# Nanobody design against a DUF4377 domain-containing protein from Neisseria animaloris

Target sequence: MNIFHKLTCLLTVAAGACTVSPASSDIYWVSGTKAECSAGAGKMMCLRVSKHPDLQQADWQYFYAPIKGFVFEEGILKKIEVRKTELVPETVPADASSIRYTLVRELEKRPDNPELYR

Starting nanobody, numbered sequentially rather than by an antibody scheme: EVQLVESGGGVVQPGGSLRLSCAASGSISGINYMAWYRQAPGKQRELVALITSSGNTYSADSVKGRFTISRVNAKDTVYLQMNSLRPEDTALYYCYMYSNYNGRDDRYWGQGTLVTVSS

Predicted structure:
């Protein structure tokens, strides 16, 4: 996990440091087709996601975690901005992801193009 | 081996209409999408329209409102109704079908049918 920090500013009369909470925000492409994927001993329907913002360099992977606020639309390739929040280990069930994914905004929708999934 | 067979291309005047047809020569399991792509001389191949297994349709902005894609599920057949044709619609049009079934991505391309829009 890459945490992007920005140390900023200032605000106290005393010699205080300003901190900006790290925002871990990435651009994902999400396929308009879910695919069956392995989930331990069973199977589930996974999103197919590329974490590379350039579609020409896309690396499509099964994505097992939910993205809060994201609406899957069959046949629509979506570019989205996603915030990642690292969960405190004590609060994470043993069989759950330690990262919560939240939709910040949809940046682009276009008709899906399965040739991109090579 | 399943093949896609296109028909309906030809020469038409600006403002005219054409209907493209494409059928699979055999059965394809789990078709997610049927689509039409086009490639004009010196250009990259681009998606024109796509229809999903649930019947939702999507079109490129350049053809939206003028072209309509449809499918007949029982026959693995897809159509493209092209209205209000423009010279810039001149291209080789390819039928495409995509299936993700049992973890496999299968892609089928037609040979292309030429559409020429000219006076």
């Amino acid at each position: 996990m890459n945490i992007f920090h920005k140390l900023t500013c200032l605000l106290t009369v005393a010699a205080g440091a300003c901190t900006v909470s790290p925002a871990s925000s990435d651009i994902y492409w999400v396929s308009g087709t879910k695919a069956e994927c392995s989930a331990g001993a069973g199977k589930m329907m996974c999103l197919r996601v590329s974490k590379h913002p350039d579609l020409q360099q896309a690396d499509w992977q099964y994505f097992y975690a939910p993205i809060k606020g994201f609406v899957f639309e069959e046949g629509i390739l979506k570019k989205i901005e996603v915030r990642k929040t690292e969960l405190v280990p004590e609060t994470v069930p043993a069989d759950a992801s330690s990262i919560r994914y939240t939709l910040v905004r949809e940046l682009e929708k276009r008709p899906d193009n399965p040739e991109l999934y090579r | 081996e399943v093949q896609l067979v296109e028909s309906g291309g030809g020469v038409v005047q600006p403002g005219g209409s054409l209907r493209l047809s494409c059928a699979a020569s055999g059965s394809i399991s789990g078709i997610n999408y049927m689509a039409w792509y086009r490639q004009a001389p010196g250009k990259q191949r681009e998606l024109v329209a796509l229809i999903t297994s649930s019947g939702n349709t999507y079109s490129a902005d350049s053809v939206k409102g003028r072209f309509t894609i449809s499918r007949v599920n029982a026959k693995d057949t897809v159509y493209l109704q092209m209205n209000s044709l423009r010279p810039e619609d001149t291209a080789l049009y390819y039928c495409y079908m995509y299936s993700n079934y049992n973890g496999r991505d299968d892609r089928y391309w037609g040979q292309g049918t030429l559409v020429t829009v000219s006076s």

All structures and binding effects below were computed, and only experiments could confirm them.

## 1. p.Tyr33Leu

For p.Tyr33Leu, predicted binding was far lower. In the parent, this CDR1 tyrosine hydrogen-bonded to the target's Thr33, Asp112 and Gly32 backbone, and lay against Gly75, Asp112 and Pro114. Leucine has neither the ring nor the hydroxyl, and the variant could not be placed reliably. The starting interface apparently had too little support elsewhere to absorb that loss.

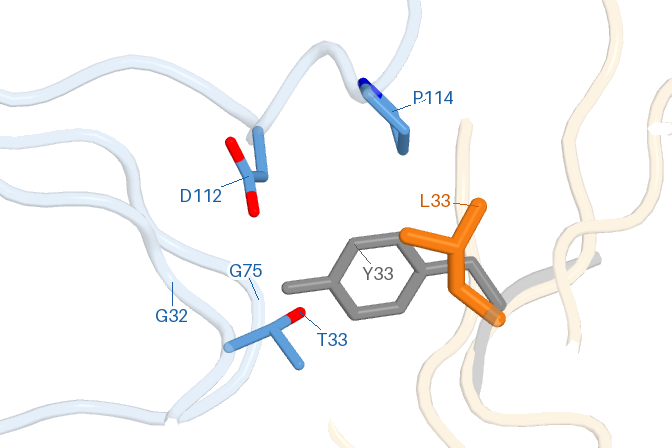
p.Tyr33Leu is laid onto the parent's pose near target Gly32, Thr33, Gly75, Asp112 and Pro114, with the old side chain gray, the new one orange and the target blue. Each close-up shows one of several predicted models, with close polar atoms joined by dashes; only those that persist from model to model count as bonds in the text.

## 2. p.Asn32Tyr

For the p.Asn32Tyr variant, modelled binding deteriorated sharply. Asn32, in CDR1, had only grazed the target's Thr33, yet with tyrosine no dependable complex emerged. So light a contact does not explain the drop, though the bulky ring may have crowded the loop.

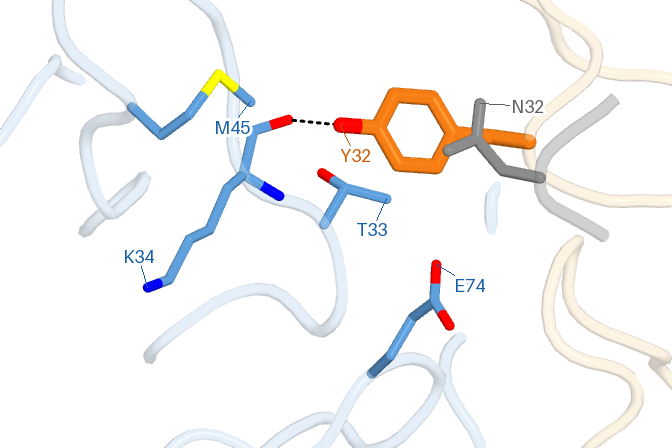
p.Asn32Tyr is shown with target Thr33, Lys34, Met45 and Glu74.

## 3. p.Asp106Ile

Position 106 was flagged for p.Asp106Ile: a predicted affinity gain. Neither side chain at this CDR3 position held a lasting contact with the target, although the binder's framework Tyr37 newly rested against target Glu115. Exchanging a charge for a branched hydrocarbon may have altered how the loop sat, but the contacts offer no direct explanation. This candidate became the parent.

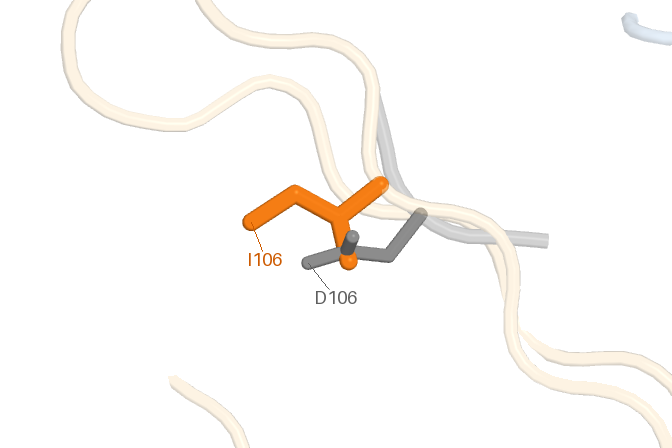
p.Asp106Ile is shown with no target residue near enough to draw.

## 4. p.Arg107Gln

With p.Arg107Gln, computed binding came out much weaker than for the parent. The CDR3 arginine had formed a salt bridge with the target's Glu115 and a hydrogen bond to the Pro114 backbone. Glutamine, shorter and neutral, kept neither and merely brushed target Glu108 and Arg110 in a different binding pose. The charge pair probably helped set the nanobody's orientation.

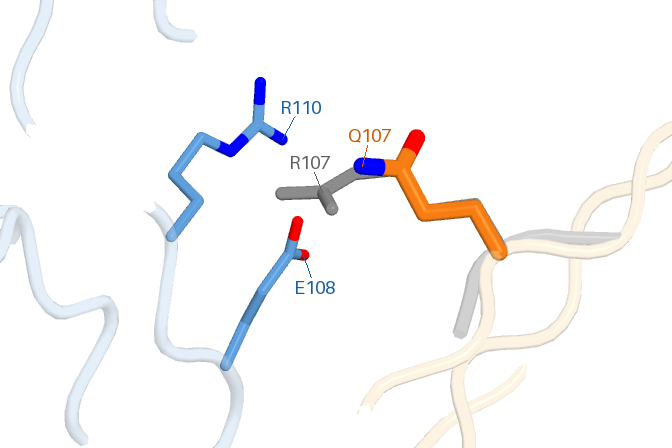
p.Arg107Gln is shown near target Glu108 and Arg110, with the parent laid onto the new pose.

## 5. p.Tyr33Val

Next came p.Tyr33Val, which greatly lowered predicted affinity relative to the parent. The binder's Tyr33 had hydrogen-bonded to target Asp112 and the backbones of Gly32 and Gly75, while pressing against Thr33 and Pro114. Valine is short and nonpolar, so it presumably could not span this patch, and the variant's placement was uncertain.

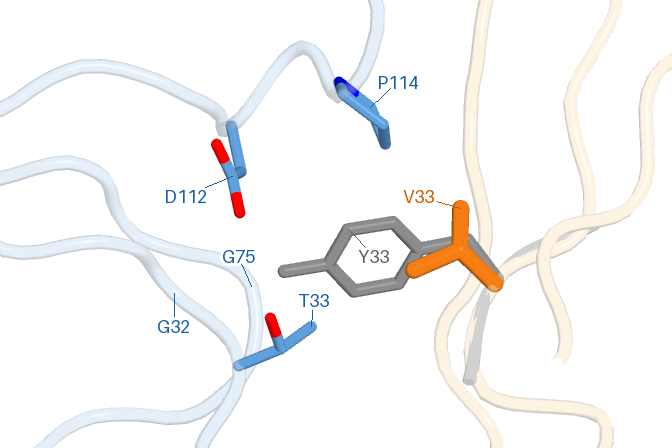
p.Tyr33Val is laid onto the parent's pose beside target Gly32, Thr33, Gly75, Asp112 and Pro114.

## 6. p.Tyr33Asn

For p.Tyr33Asn, expected binding was far lower. Asparagine can form hydrogen bonds, but it lacks the reach and flat surface with which tyrosine had engaged target Gly32, Gly75, Asp112 and Pro114. No credible pose was found, suggesting that polarity alone could not stand in for the ring.

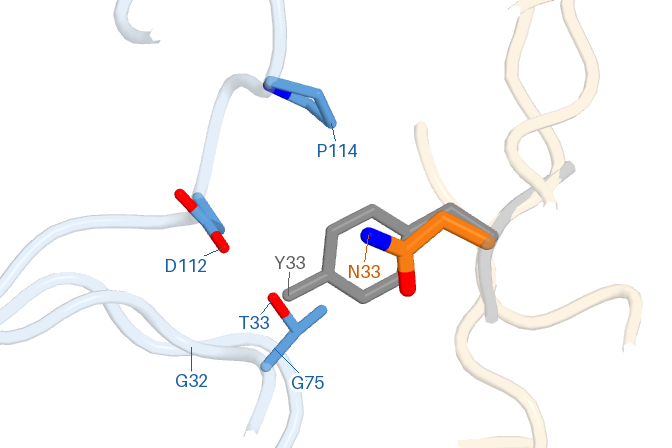
p.Tyr33Asn is laid onto the parent's pose beside target Gly32, Thr33, Gly75, Asp112 and Pro114.

## 7. p.Asp105His

For the p.Asp105His variant, modelled binding worsened greatly. Asp105, in CDR3, had formed a salt bridge with Arg48 on a target strand. Histidine still hydrogen-bonded to Arg48 and also leaned on target Tyr117, but supplied no negative charge. The binder's Tyr98 lost its own bond to Arg48, and its Tyr37 stopped resting against target Asn113 and Glu115. The new ring seems to have unsettled more than it added.

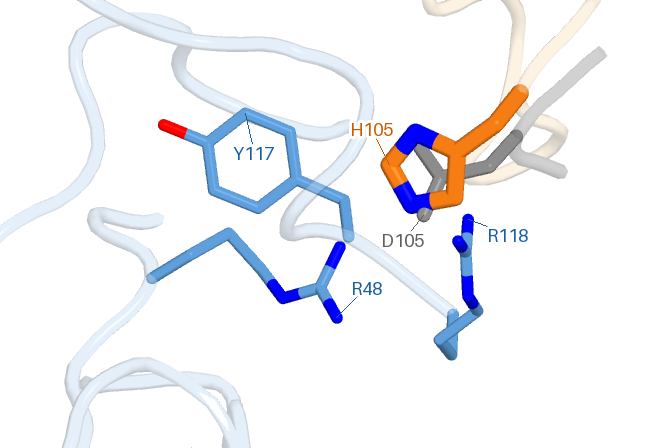
p.Asp105His is shown with target Arg48, Tyr117 and Arg118.

## 8. p.Asn100Trp

The flag on p.Asn100Trp was a computed gain in affinity. The CDR3 asparagine had touched only the target's Ala35, whereas tryptophan covered Ala35, Arg48 and Trp60. The binder's Tyr33 also gained a hydrogen bond to the backbone of target Thr33. A broad indole suits a surface made of a methyl group, an arginine and another aromatic ring, and the added coverage probably accounted for the gain. The substitution was carried forward.

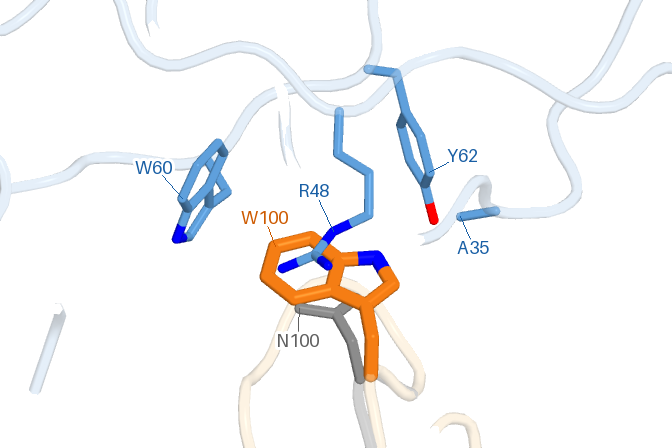
p.Asn100Trp is shown with target Ala35, Arg48, Trp60 and Tyr62, with the parent laid onto the new pose.

## 9. p.Tyr58Lys and p.Tyr96Gln

With p.Tyr58Lys and p.Tyr96Gln together, predicted binding was much weaker than the parent's. Tyr58, in CDR2, had bonded to the backbone of target Glu74 and covered Gly75, Ile76 and Pro111. Tyr96, in CDR3, had lain against target Pro114 and Glu115 and hydrogen-bonded to the latter. Flexible polar chains replaced both rings, and no convincing complex remained. Either substitution, or both, could have been responsible.

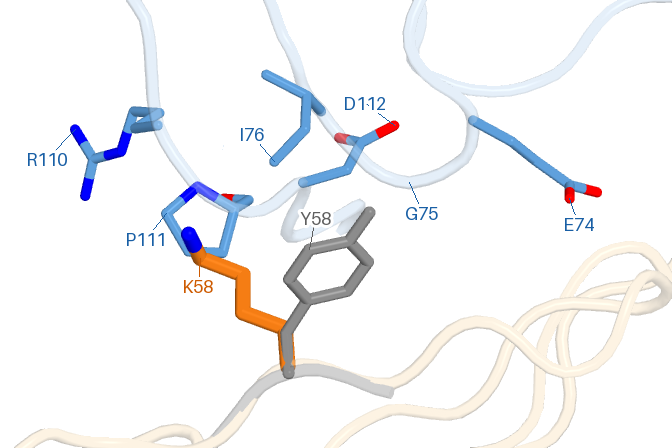
p.Tyr58Lys is laid onto the parent's pose near target Glu74, Gly75, Ile76, Arg110, Pro111 and Asp112.

## 10. p.Ser54Gly and p.Asn102Gly

The next candidate combined p.Ser54Gly with p.Asn102Gly, and its predicted affinity was raised. Ser54, in CDR2, had hydrogen-bonded to target Glu74, and glycine did so through its backbone. Position 102, in CDR3, had no persistent contact before or after. The binder's Tyr98 newly settled against target Arg48, and its Trp100 against Gln61. Glycine permits tight turns, which may have let the loops fit better, but the two effects could not be separated. Both substitutions entered the parent.

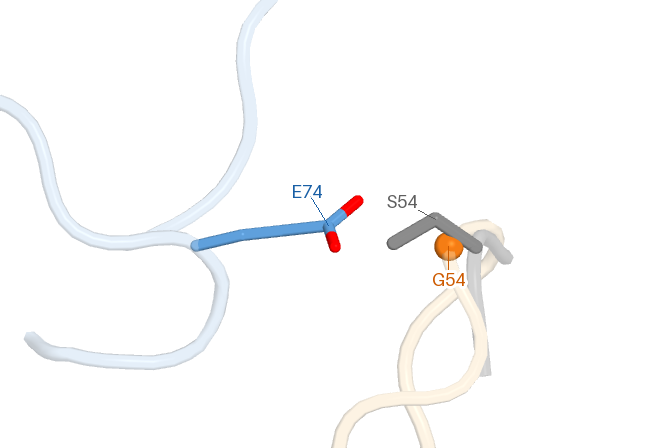
p.Ser54Gly is shown with target Glu74.

## 11. p.Arg107Gln

For p.Arg107Gln in this newer parent, computed binding was again far lower. Arg107 had paired with target Glu115 and bonded to the backbones of Pro114 and Tyr117. With glutamine, the nanobody had no well-defined position. Gains elsewhere apparently had not made the long, positive side chain dispensable.

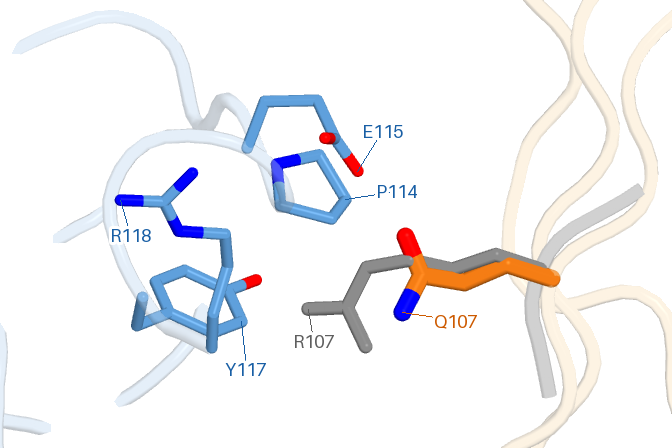
p.Arg107Gln is laid onto the parent's pose near target Pro114, Glu115, Tyr117 and Arg118.

## 12. p.Tyr96Arg

For the p.Tyr96Arg variant, predicted binding deteriorated severely. Arginine formed a salt bridge with target Glu115 but gave up tyrosine's packing against the helical Pro114 and Glu115. The binder's Tyr98 traded its contacts with target Arg48 for Glu115, and its Asn56 let go of Glu74, although its Gly103 backbone gained a bond to target Tyr62. The ring's fit was probably worth more than another charge at a glutamate that the parent already paired with Arg107.

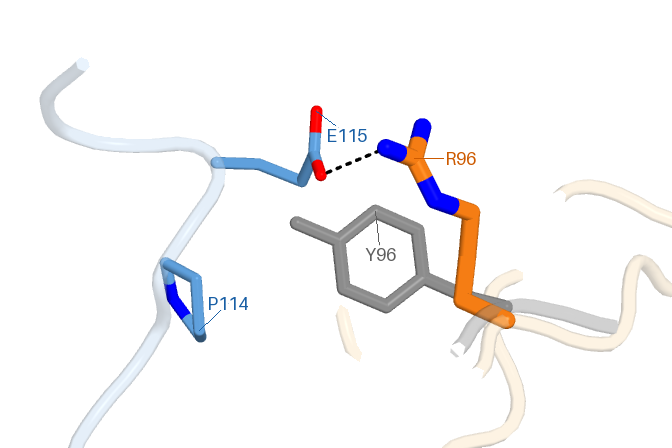
p.Tyr96Arg is shown with target Pro114 and Glu115.

## 13. p.Trp100Tyr

The flag on p.Trp100Tyr was a predicted affinity loss. Tryptophan had covered target Ala35, Arg48, Trp60, Gln61 and Tyr62, while the smaller tyrosine no longer reached Trp60 or Gln61. The binder also lost hydrogen bonds from Asn32 to target Thr33 and from Asn56 to target Glu74, along with Tyr98's packing against Arg48. As with the original asparagine, less coverage seemed to mean a poorer fit.

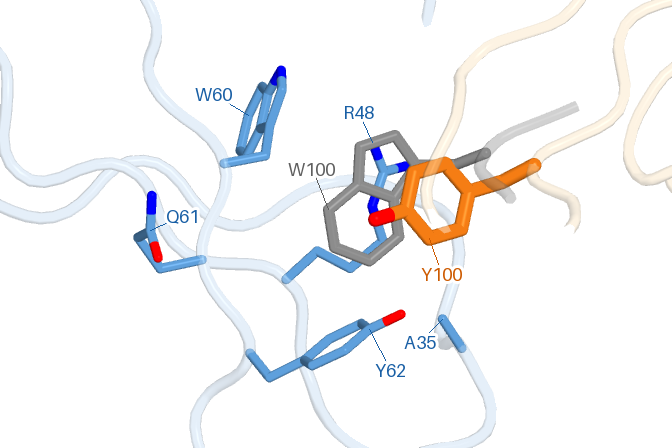
p.Trp100Tyr is shown with target Ala35, Arg48, Trp60, Gln61 and Tyr62.

## 14. p.Asn32Gln and p.Asp105Ala

With p.Asn32Gln and p.Asp105Ala, modelled binding came out far weaker than for the parent. Asn32 had hydrogen-bonded to target Thr33; the longer glutamine still touched it but bonded to the Lys34 backbone instead. Asp105 by now only skimmed target Arg48 and Trp60, and alanine made no stable contact. The binder's Tyr33 lost its bond to the target's Thr33 backbone, Tyr98 its packing against Arg48, and Trp100 its contact with Gln61. Both loops may have shifted, and neither substitution could be singled out.

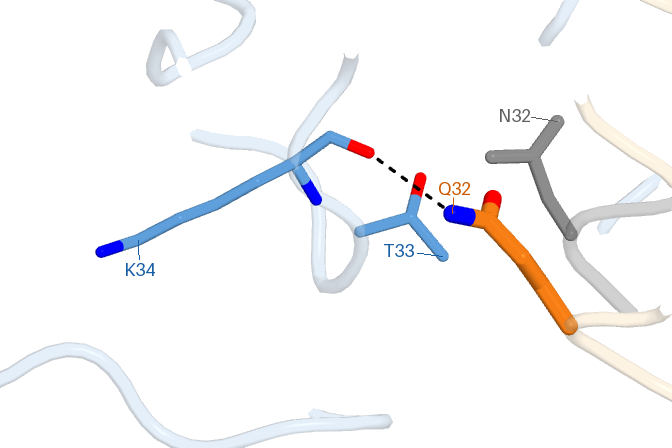
p.Asn32Gln is shown with target Thr33 and Lys34.

## 15. p.Tyr33Lys and p.Gly54Tyr

Pairing p.Tyr33Lys with p.Gly54Tyr lowered expected affinity greatly. Lysine removed the ring that had lain across target Gly32, Thr33, Gly75, Asp112 and Pro114, while tyrosine added bulk where the glycine backbone had bonded to target Glu74. Lysine could in principle pair with Asp112, but no trustworthy pose emerged, and each substitution's share of the loss was unresolved.

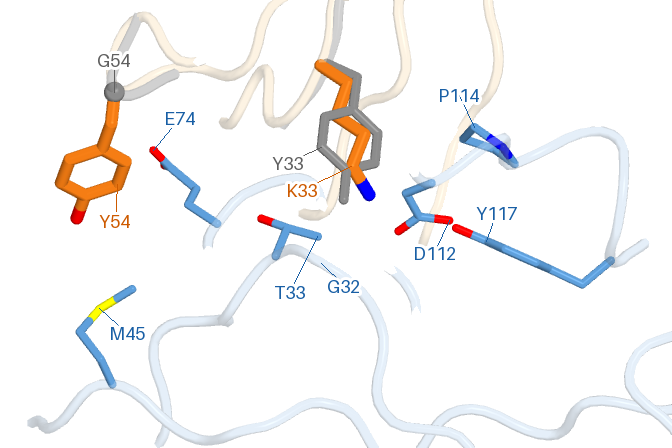
p.Tyr33Lys and p.Gly54Tyr are laid onto the parent's pose near target Gly32, Thr33, Glu74, Asp112 and Pro114.

## 16. p.Tyr33Gln and p.Thr52Leu

For p.Tyr33Gln with p.Thr52Leu, predicted binding was much lower. Thr52, in CDR2, had touched and hydrogen-bonded to target Glu74, and leucine has no hydroxyl to offer a carboxylate. Glutamine also removed the ring at position 33. The complex could not be modelled with confidence, perhaps because neighboring contact patches were disturbed at once, though neither change was isolated.

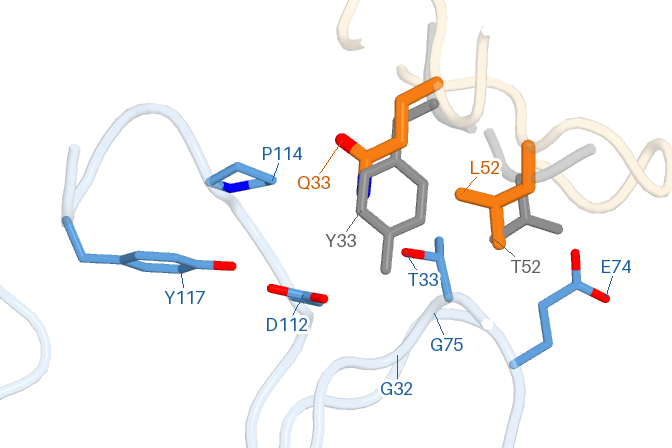
p.Tyr33Gln and p.Thr52Leu are laid onto the parent's pose near target Gly32, Thr33, Glu74, Gly75, Asp112 and Pro114.

## 17. p.Tyr33Leu

For the p.Tyr33Leu variant of the current parent, modelled binding persisted about unchanged. Of tyrosine's contacts, leucine kept only the packing against target Pro114. The binder's Ser53 and Asn56 lost hydrogen bonds to target Glu74, though Asn56 now rested against it and the binder's Tyr98 reached target Tyr117. The same substitution had been very costly in the starting design, so the intervening changes probably supplied enough support to tolerate it. The parent kept its tyrosine.

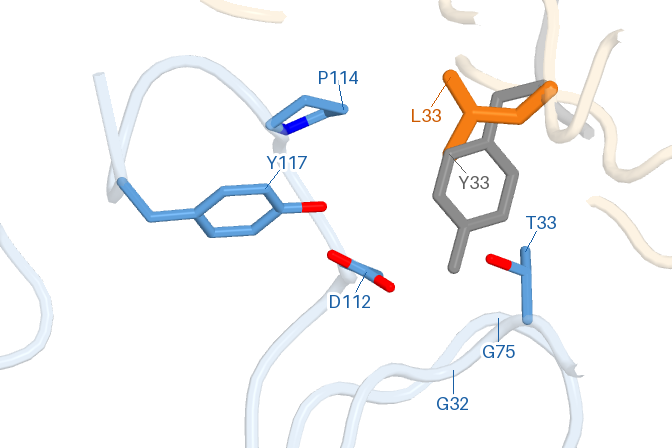
p.Tyr33Leu is shown with target Gly32, Thr33, Gly75, Asp112, Pro114 and Tyr117.

## 18. p.Ile31Ala

The flag on p.Ile31Ala was no appreciable change in predicted affinity. Neither residue at this CDR1 position made sustained contact with the target, so trimming the side chain presumably cost the interface little. The parent was retained.

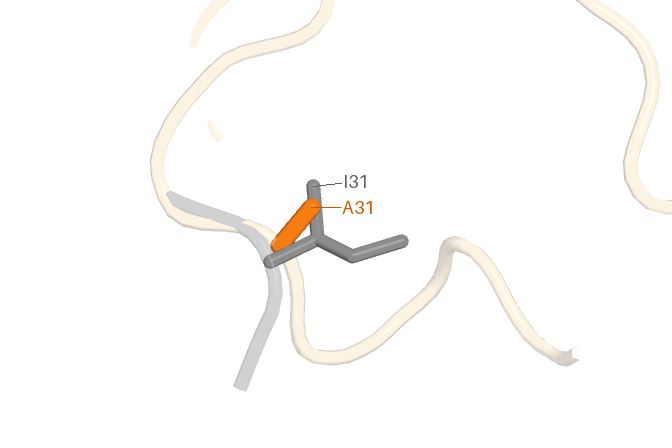
p.Ile31Ala is shown with no target residue within drawing range.

## Final design and target preferences

The best design was candidate 10, carrying p.Ser54Gly, p.Asn100Trp, p.Asn102Gly and p.Asp106Ile. It was predicted to bind far better than the starting nanobody, with a confidently modelled interface.

Final sequence: EVQLVESGGGVVQPGGSLRLSCAASGSISGINYMAWYRQAPGKQRELVALITSGGNTYSADSVKGRFTISRVNAKDTVYLQMNSLRPEDTALYYCYMYSWYGGRDIRYWGQGTLVTVSS

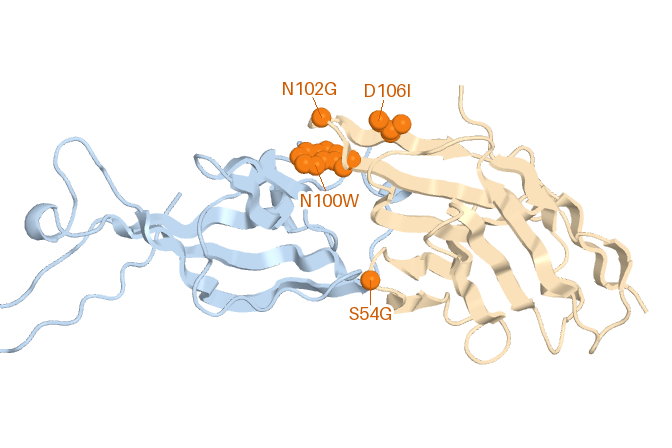
The whole final complex is shown with the target pale blue, the binder pale orange and the side chains that differ from the start as orange spheres.

The predictions favored a long, positive side chain at binder position 107, facing target Glu115, and an aromatic ring at 96 against Pro114 and Glu115. At 100 they favored tryptophan, broad enough to cover the target from Ala35 and Arg48 to Trp60, Gln61 and Tyr62. Tyrosine was the safest choice at 33, where it combined packing with hydrogen bonds around target Gly32, Thr33 and Asp112; leucine was tolerated only in the improved design.

Small hydrogen-bond donors at binder positions 52 to 54 and 56 surrounded target Glu74, while Tyr58 covered Ile76 and Pro111 and Tyr98 engaged Arg48. Framework Tyr37, Leu47 and Trp109 met target Asn113 or Glu115. None of these positions was tested alone. Isoleucine at 106 and the glycine pair at 54 and 102 were also favored, possibly through loop shape.

The predictions argued against neutralizing Arg107, shrinking Trp100, exchanging Tyr96 for a charge, putting valine or a polar chain without a ring at 33, and enlarging Asn32 or replacing Asp105, even where their contacts looked slight.